Student: The target is coenzyme PQQ synthesis protein D (PqqD) from Amycolatopsis cihanbeyliensis: MTFHEHVTMTETDYGVVLLDLRSGQYFQLNPTAATVVRILRDGGDVAGAVDAVVGAFDVDRQRAEQDVTALLSDLRDSGVLAP
The starting minibinder is: MKKLPYAKLEGAGIVPGKVDPDMTDEEFKELAKKARELMKEIAREQGLDDSPFDKDYEEELKKLLKMFRAFKKAKQ

Backbone model:
């Protein structure tokens, strides 16, 4: 699972900003969401993203799995993720 | 081992916006500031620490807008 070719990522003090160069869609991500997209940018998968969230944040794995799955669905619907 | 407080993803993980190639640097900075302020407000409602002041990402945002403008020009 990877970013769409023309989506750029910029690190900020509070997470990540994504910009889709095709549409101009801009996304400010919170620290949890930023952790997920960093894993995807580095070539990770859903399981790797969940592992990173559980490792970095005070959250149990079942909740992290549900939340990460929903986030990825939203990102795919927004055109951020490659099909 | 120190873990951070969990920042909720559902309804709170992403604040969207829209950038226009004709947008000035100042207008883009305001868009980014508003998105960040909304995200901080959402974090505050969860009881999370939301108190940082952005000091350095202004330059990164300028680079991002410049890249967007260049991309749009190349696609004409």
């Amino acid at each position: 699972m990877t970013f769409h070719e023309h989506v750029t990522m910029t690190e900020t003090d509070y997470g990540v900003v994504l910009l889709d160069l095709r549409s101009g869609q801009y996304f400010q991500l919170n620290p949890t969401a930023a952790t997920v997209v960093r894993i995807l940018r580095d070539g990770g998968d859903v399981a790797g993203a969940v592992d990173a969230v559980v490792g970095a944040f005070d959250v149990d794995r079942q909740r992290a799995e549900q939340d990460v799955t929903a986030l990825l669905s939203d990102l795919r619907d927004s055109g951020v993720l490659a099909p | 081992m120190k873990k951070l407080p969990y920042a909720k993803l559902e309804g709170a993980g992403i604040v969207p916006g829209k950038v226009d190639p004709d947008m000035t640097d100042e207008e883009f900075k305001e868009l980014a500031k508003k998105a960040r302020e909304l995200m901080k407000e959402i974090a505050r409602e969860q009881g999370l620490d939301d108190s940082p002041f952005d000091k350095d990402y202004e330059e990164e945002l300028k680079k991002l807008l410049k890249m967007f403008r260049a991309f749009k020009k190349a696609k004409q």

Where do they meet?

Tutor: The binder's opening loop lies against target Thr32, Phe57 and Asp67. A binder strand pairs with the target strand around Tyr26 and Gln28, while binder helices cover target Tyr14, Leu19 and Leu21. All structures and binding effects here are computed, with no experimental measurements behind them. Mutations are always in the binder, and the best design so far is the parent sequence.

Student: Take Phe71→Leu. The ring packs on target His6, Leu21 and Arg22.

Tutor: Predicted binding is stronger, and this becomes the parent sequence. The leucine sits against target Leu19, Leu21 and Gly24, probably fitting that greasy patch better than a rigid ring. Binder Glu60 also picks up contacts with target Thr12 and Asp13.

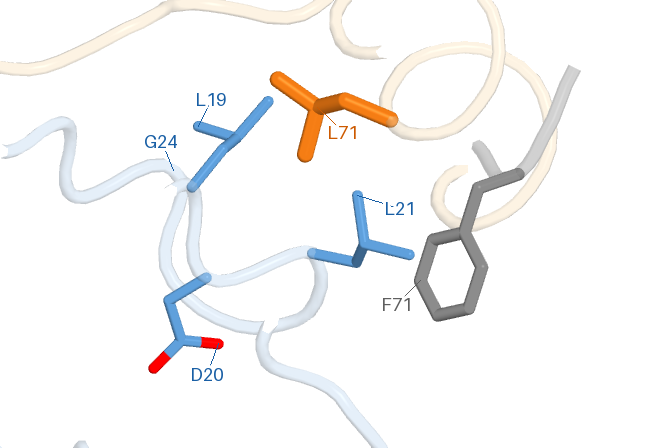
Phe71→Leu beside target Leu19, Asp20, Leu21 and Gly24, with the old side chain gray, the new one orange and target residues blue. Dashes in these pictures mark polar contacts in a single prediction; some don't hold up in repeat predictions, and the text doesn't count them.

Student: What about Lys3→Leu, Pro5→Glu and Ala35→Glu? Lys3 hydrogen-bonds to target Val54's backbone and lies along Ala56 to Asp58. Pro5 grazes target Phe57, and Ala35 grazes Tyr26 and Gln28.

Tutor: Predicted affinity is essentially unchanged, so the parent sequence stays. Leu3 gives up most of the lysine's contacts, while Glu35 hydrogen-bonds to target Tyr26. The changes may cancel.

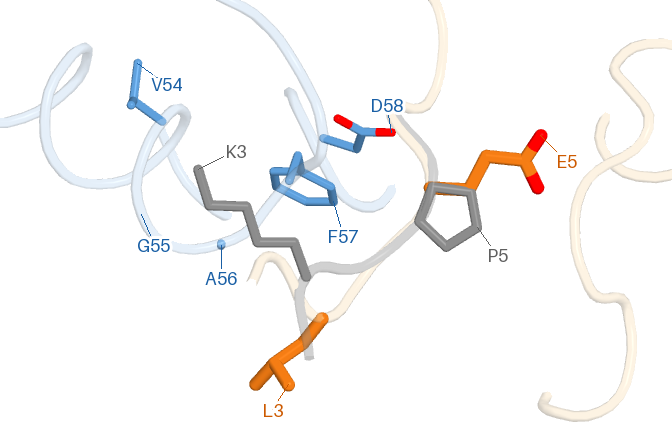
Lys3→Leu and Pro5→Glu beside target Val54 through Asp58.

Student: And Ala12→Leu, Ala32→Ile and Asp49→Glu? Ala12's backbone bonds to target Asn30; the others just brush target Tyr26 and Tyr14, respectively.

Tutor: That is a large predicted loss. Ile32 packs on target Tyr26, but Leu12 and Glu49 make no lasting contact. Extra bulk may unsettle the loop at Asn30, though no mutation is tested alone.

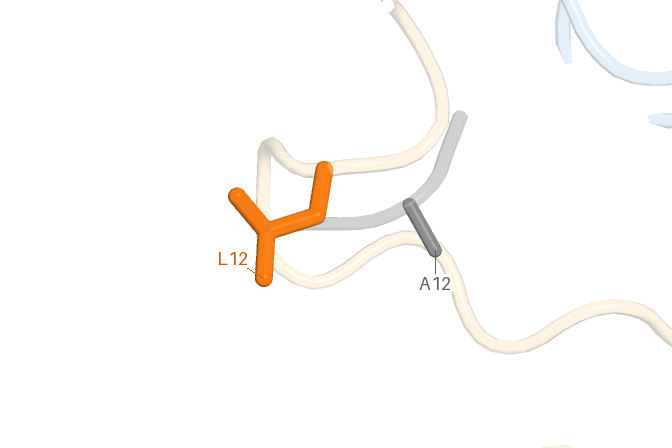
Ala12→Leu, with no target residue near enough to draw.

Student: How about Pro5→Val with Ala43→Pro? The old residues lightly touch target Phe57 and Tyr14, respectively.

Tutor: Predicted binding is much weaker. Val5 makes a backbone bond to target Asp58, but binder Leu4 loses its own, along with its packing on target Phe57. The loop seems to shift, and Pro43, lacking an amide hydrogen, may disturb its helix.

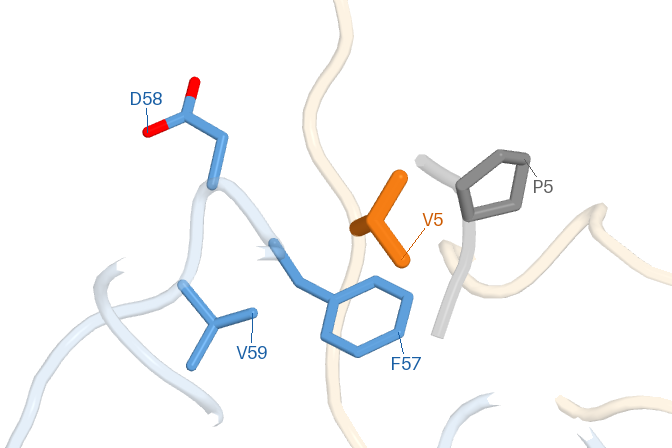
Pro5→Val beside target Phe57, Asp58 and Val59.

Student: Consider Val15→Ala, Ala43→Ser and Pro52→His. Val15 pairs backbones with target Gln28. Ala43 skims target Tyr14, and Pro52 packs on it.

Tutor: This design is inferior by the score. Ser43 hydrogen-bonds to target Tyr14 and His52 packs there, but Ala15 now touches target Phe27, and the Gln28 pairing passes to binder Ile14. The strand apparently slips, perhaps because alanine favors strands less than valine does.

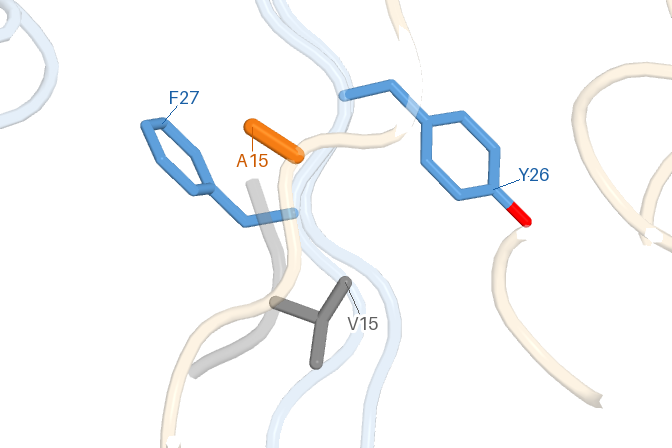
Val15→Ala beside target Tyr26 and Phe27.

Student: What of Met67→Gly and Ala74→Glu? Met67 spans target Thr8 to Thr10 and Val17 to Leu19, while Ala74 hardly reaches Leu21.

Tutor: The pair is expected to reduce affinity sharply. Neither new residue holds on to the target. Glycine removes a broad nonpolar contact and tends to loosen helices, making it the likelier cause.

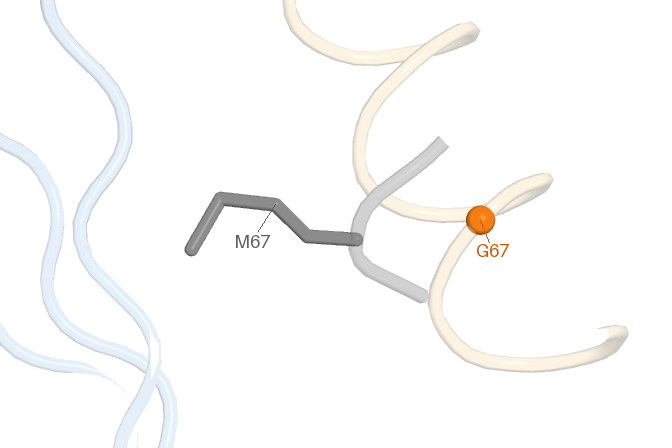
Met67→Gly, with no target residue within drawing range.

Student: Then Leu9→Gln and Arg36→Gln? Leu9 nestles among target Thr32, Ala33, Asp67 and Leu71. Arg36 forms a salt bridge with target Asp13.

Tutor: Predicted affinity is lower. Gln9 bonds to target Asn30's backbone, but binder Ile14 leaves target Leu29 and Leu71, and the salt bridge disappears. A polar amide probably suits this largely nonpolar pocket poorly, although the lost charge could matter too.

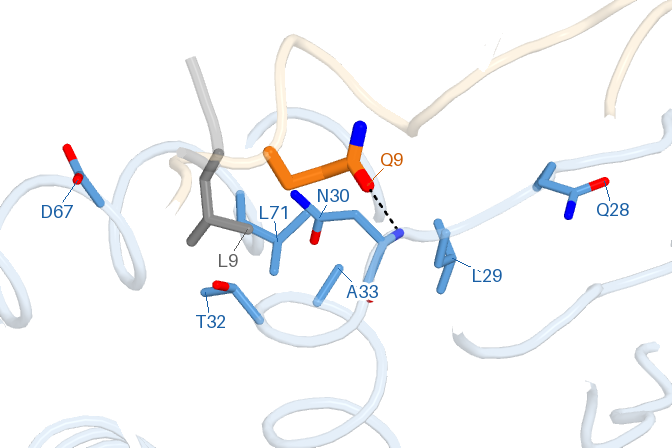
Leu9→Gln among target Gln28 to Asn30, Thr32, Ala33, Asp67 and Leu71.

Student: Suppose we take Ile14→Ala, Leu31→Trp and Leu71→Ile. Ile14 contacts target Phe27, Leu29, Leu71 and Leu75. Leu31 rests on target Tyr26, and binder Leu71 on target Leu19, Leu21 and Gly24.

Tutor: Predicted binding weakens. Trp31 stays on target Tyr26, but Ala14 keeps only target Phe27, and Ile71 only Leu21. Thinner hydrophobic packing at both places is a plausible reason.

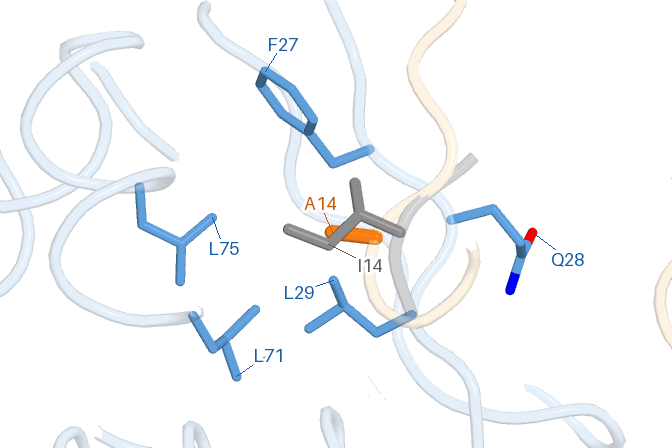
Ile14→Ala facing target Phe27, Gln28, Leu29, Leu71 and Leu75.

Student: What about Gly17→Ala, Lys18→Gln and Phe53→Tyr? Gly17 pairs backbones with target Tyr26. Lys18 bonds to target Ser23's backbone and touches Gly24. Phe53 lies on target Tyr14.

Tutor: They give a predicted gain, and all enter the parent sequence. Ala17 keeps the pairing and adds packing on target Tyr26, Gln18 bonds to the backbones of target Ser23 and Gly24, and Tyr53 stays on target Tyr14. The strand may be better secured, but the credit cannot be divided.

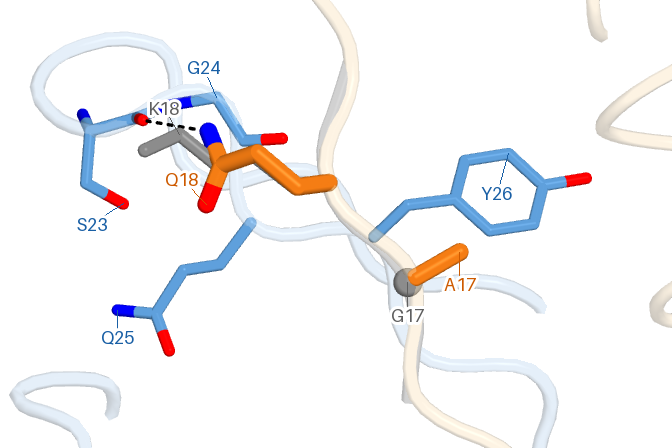
Gly17→Ala and Lys18→Gln along target Ser23 through Tyr26.

Student: And Ala7→Lys, Phe28→Leu and Tyr53→Lys? Ala7's backbone bonds to target Thr32. The aromatic residues pack on target Tyr26 and Tyr14, respectively.

Tutor: Predicted affinity is far lower. Lys7 only grazes target Asn30 and Thr32, Leu28 and Lys53 lose steady contact, and binder Leu9 leaves target Thr32 and Ala33. Both the loosened loop and the missing rings may contribute.

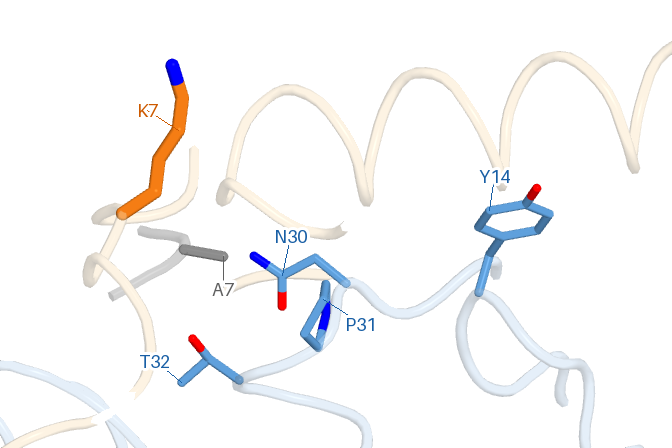
Ala7→Lys with target Tyr14, Asn30, Pro31 and Thr32.

Student: How do Leu4→Met, Tyr6→Glu and Met67→Phe fare? Leu4 pairs with target Ala56 and Asp58 and touches Phe57. Tyr6 packs on target Thr32, Phe57, Val59 and Arg63 and hydrogen-bonds to Asp67. Met67 covers the target strands around Thr10 and Leu19.

Tutor: The design is greatly inferior by the score, and its placement is too uncertain to read contacts. Glu6 might be repelled by target Asp67, or Phe67 might fit badly, but those are guesses.

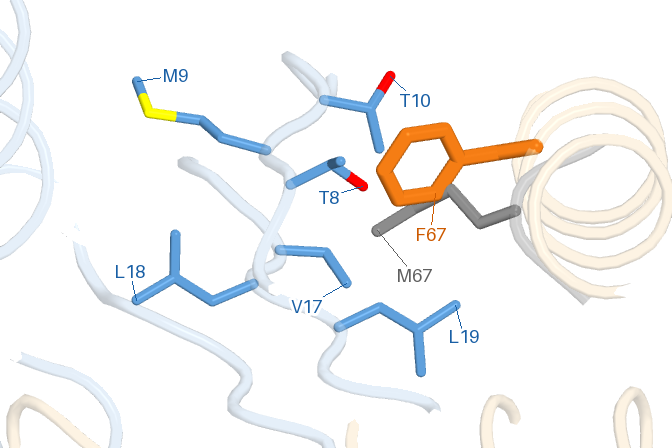
Met67→Phe with target Thr8 to Thr10 and Val17 to Leu19.

Student: Now Gln18→His and Leu71→Lys. Gln18 bonds to target Ser23 and Gly24; Leu71 packs on target Leu19, Leu21 and Gly24.

Tutor: Predicted binding is far weaker. His18 touches target Gly24 without those bonds, and Lys71 retains only target Leu21. A charge on that greasy patch probably compounds the missing hydrogen bonds.

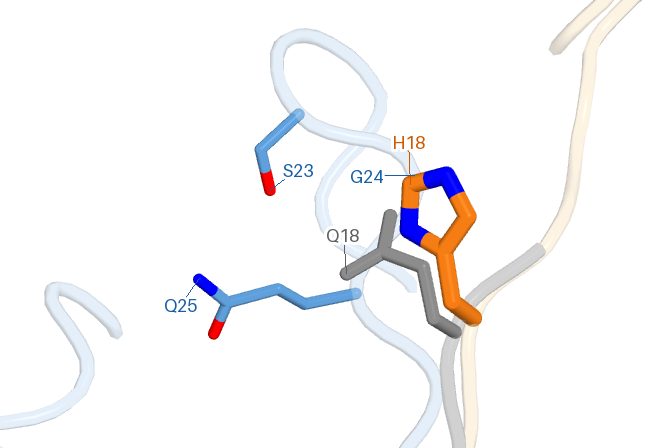
Gln18→His beside target Ser23, Gly24 and Gln25.

Student: What about Met67→Glu and Leu71→Phe? The old residues share target Leu19, with Met67 extending to Thr8 and Leu71 to Leu21.

Tutor: They are expected to reduce affinity. Glu67 touches only target Leu21, and Phe71 returns to target His6, Leu21 and Arg22. Both leave Leu19. Phenylalanine already compares poorly here, and a carboxylate seems ill suited to methionine's surface.

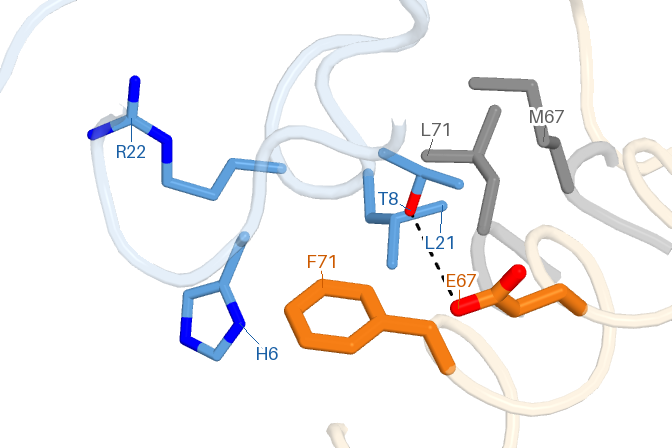
Met67→Glu and Leu71→Phe near target His6, Thr8, Leu21 and Arg22.

Student: And Tyr57→Val alone? The tyrosine only brushes target Asp13.

Tutor: The predicted loss is large. Val57 packs on target Tyr14, while binder Met39 loses that contact and binder Lys63 leaves target Thr10. These shifts don't readily explain so large a drop; the tyrosine may support the binder's own fold.

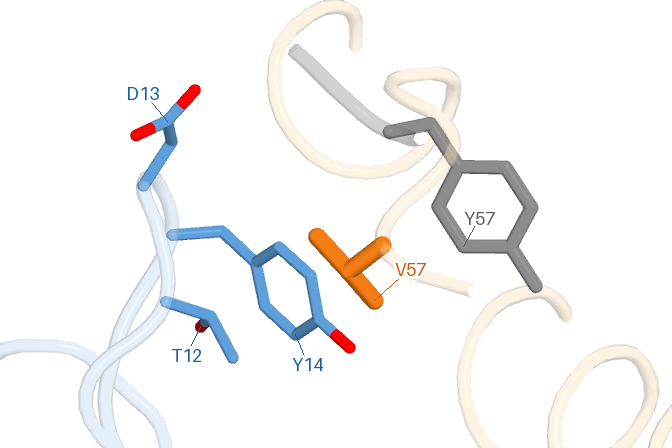
Tyr57→Val beside target Thr12, Asp13 and Tyr14.

Student: Take Met1→Ser and Glu60→Asn. Met1 has no stable contact. Glu60 packs on target Thr12 and bonds to Asp13's backbone, close to its negative side chain.

Tutor: This design is superior by the score and becomes the parent sequence. Asn60 keeps both contacts and adds target Tyr14, while Ser1 stays free. Relief of like-charge repulsion is the likely reason, though it isn't isolated.

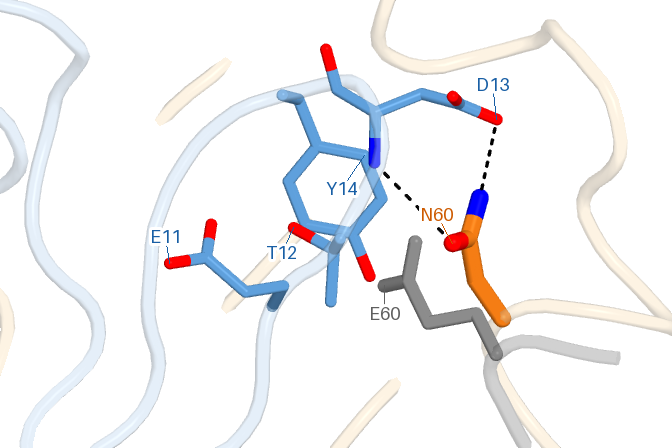
Glu60→Asn beside target Glu11 through Tyr14.

Student: What of Leu9→Phe and Met67→Ile? Leu9 occupies the pocket by target Ala33 and Leu71, and Met67 stretches from target Thr8 to Leu19.

Tutor: Predicted affinity falls steeply. Phe9 merely skims target Asn30, and Ile67 reaches only target Leu19. Hydrophobicity alone seems insufficient: the ring may be too bulky, and isoleucine too short.

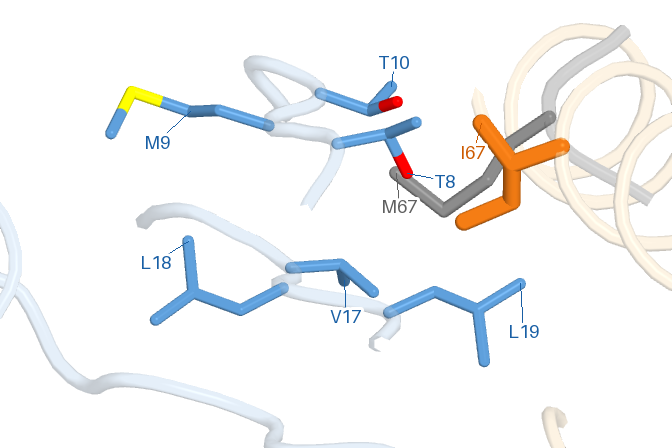
Met67→Ile facing target Thr8 to Thr10 and Val17 to Leu19.

Student: How about Gly13→Pro, Arg36→Val and Ala70→Glu? Gly13 pairs backbones with target Asn30. Arg36 packs on target Tyr14, and Ala70 on Leu21.

Tutor: Predicted binding is weaker. Pro13 and Val36 keep those contacts, while Glu70 only grazes target Thr8 and Leu21. The contacts explain little, though proline strain or a charge beside Leu21 could contribute.

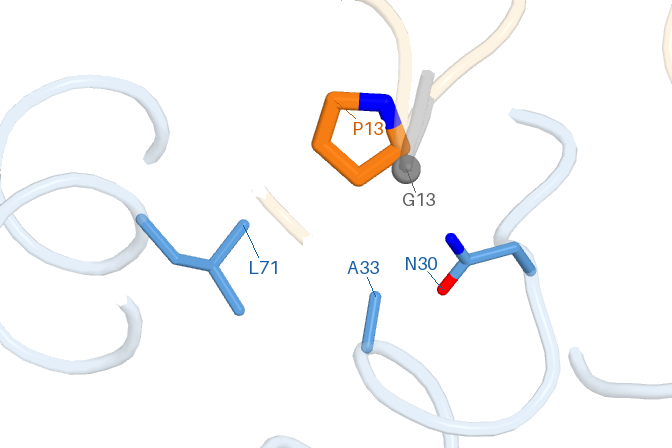
Gly13→Pro near target Asn30, Ala33 and Leu71.

Student: And Gly13→Leu by itself, at that same backbone bond to target Asn30?

Tutor: It is a predicted loss. Leu13 packs on target Phe27 and Leu29, but the Asn30 bond goes. Binder Ile14 leaves target Leu29 and Leu71, and binder Val15 unpairs from target Gln28. The new side chain appears to displace its neighbors.

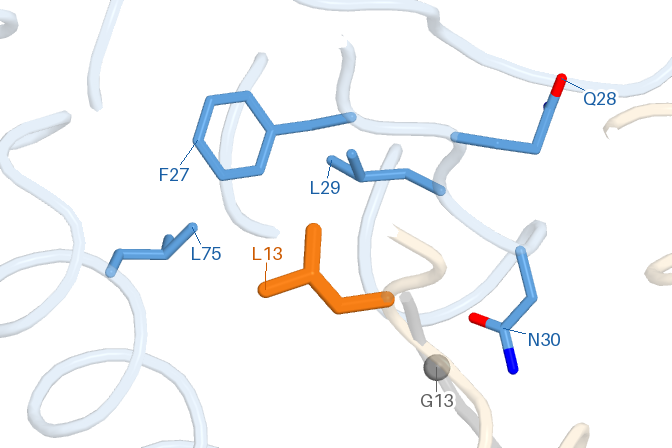
Gly13→Leu beside target Phe27 to Asn30 and Leu75.

Student: What about Ala17→Glu, Lys63→Arg and Ala74→Leu? Ala17 pairs with and packs on target Tyr26, Lys63 lies on target Thr10, and Ala74 lightly touches Leu21.

Tutor: Predicted affinity is much lower, with no reliable placement of the binder. Glu17 might disrupt the strand pairing, but there are no trustworthy contacts to test that.

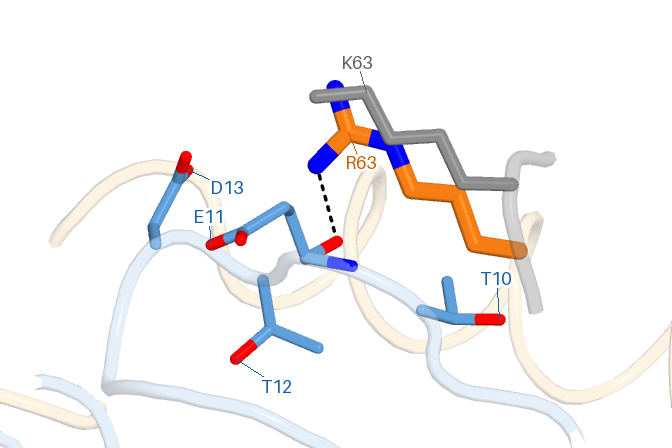
Lys63→Arg with target Thr10 through Asp13.

Student: Which design comes out best overall?

Tutor: The one carrying Met1→Ser, Gly17→Ala, Lys18→Gln, Phe53→Tyr, Glu60→Asn and Phe71→Leu. Its predicted binding is far stronger than the starting design's, and its interface is modelled with confidence.

Its sequence is: SKKLPYAKLEGAGIVPAQVDPDMTDEEFKELAKKARELMKEIAREQGLDDSPYDKDYEENLKKLLKMFRALKKAKQ

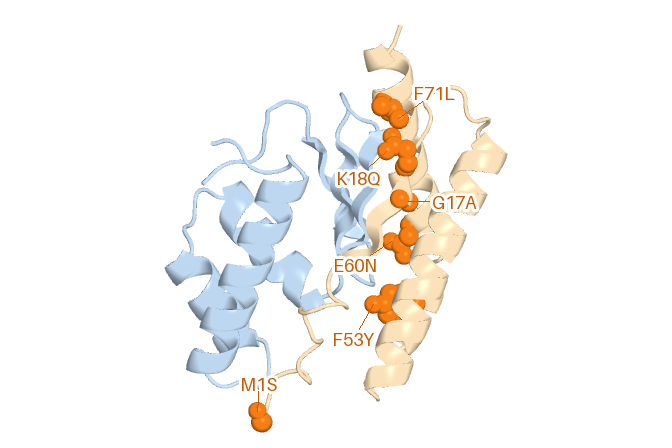
The whole final complex, with the target pale blue, the binder pale orange and side chains that differ from the start as orange spheres.

Student: So what does this target want from a binder?

Tutor: The predictions favor a strand that stays paired with target Gly24 to Asn30, with binder Gly13, Val15, a small Ala17 and a hydrogen-bonding Gln18. They favor aliphatic Leu9 and Ile14 against target Leu71, and long, flexible Met67 with Leu71 of the binder over target Leu19. Near target Asp13, neutral Asn60 is preferred. The best design also keeps binder Leu4 and Tyr6 on target Phe57, and aromatic Phe28 and Tyr53 on the target's tyrosines.

They disfavor bulk at binder position 13, charge at 67 or 71, phenylalanine at 71, and valine in place of Tyr57. The evidence is clearest for Gly13, Tyr57 and Leu71, where single mutations are compared; the other preferences are inferred from mutations made together.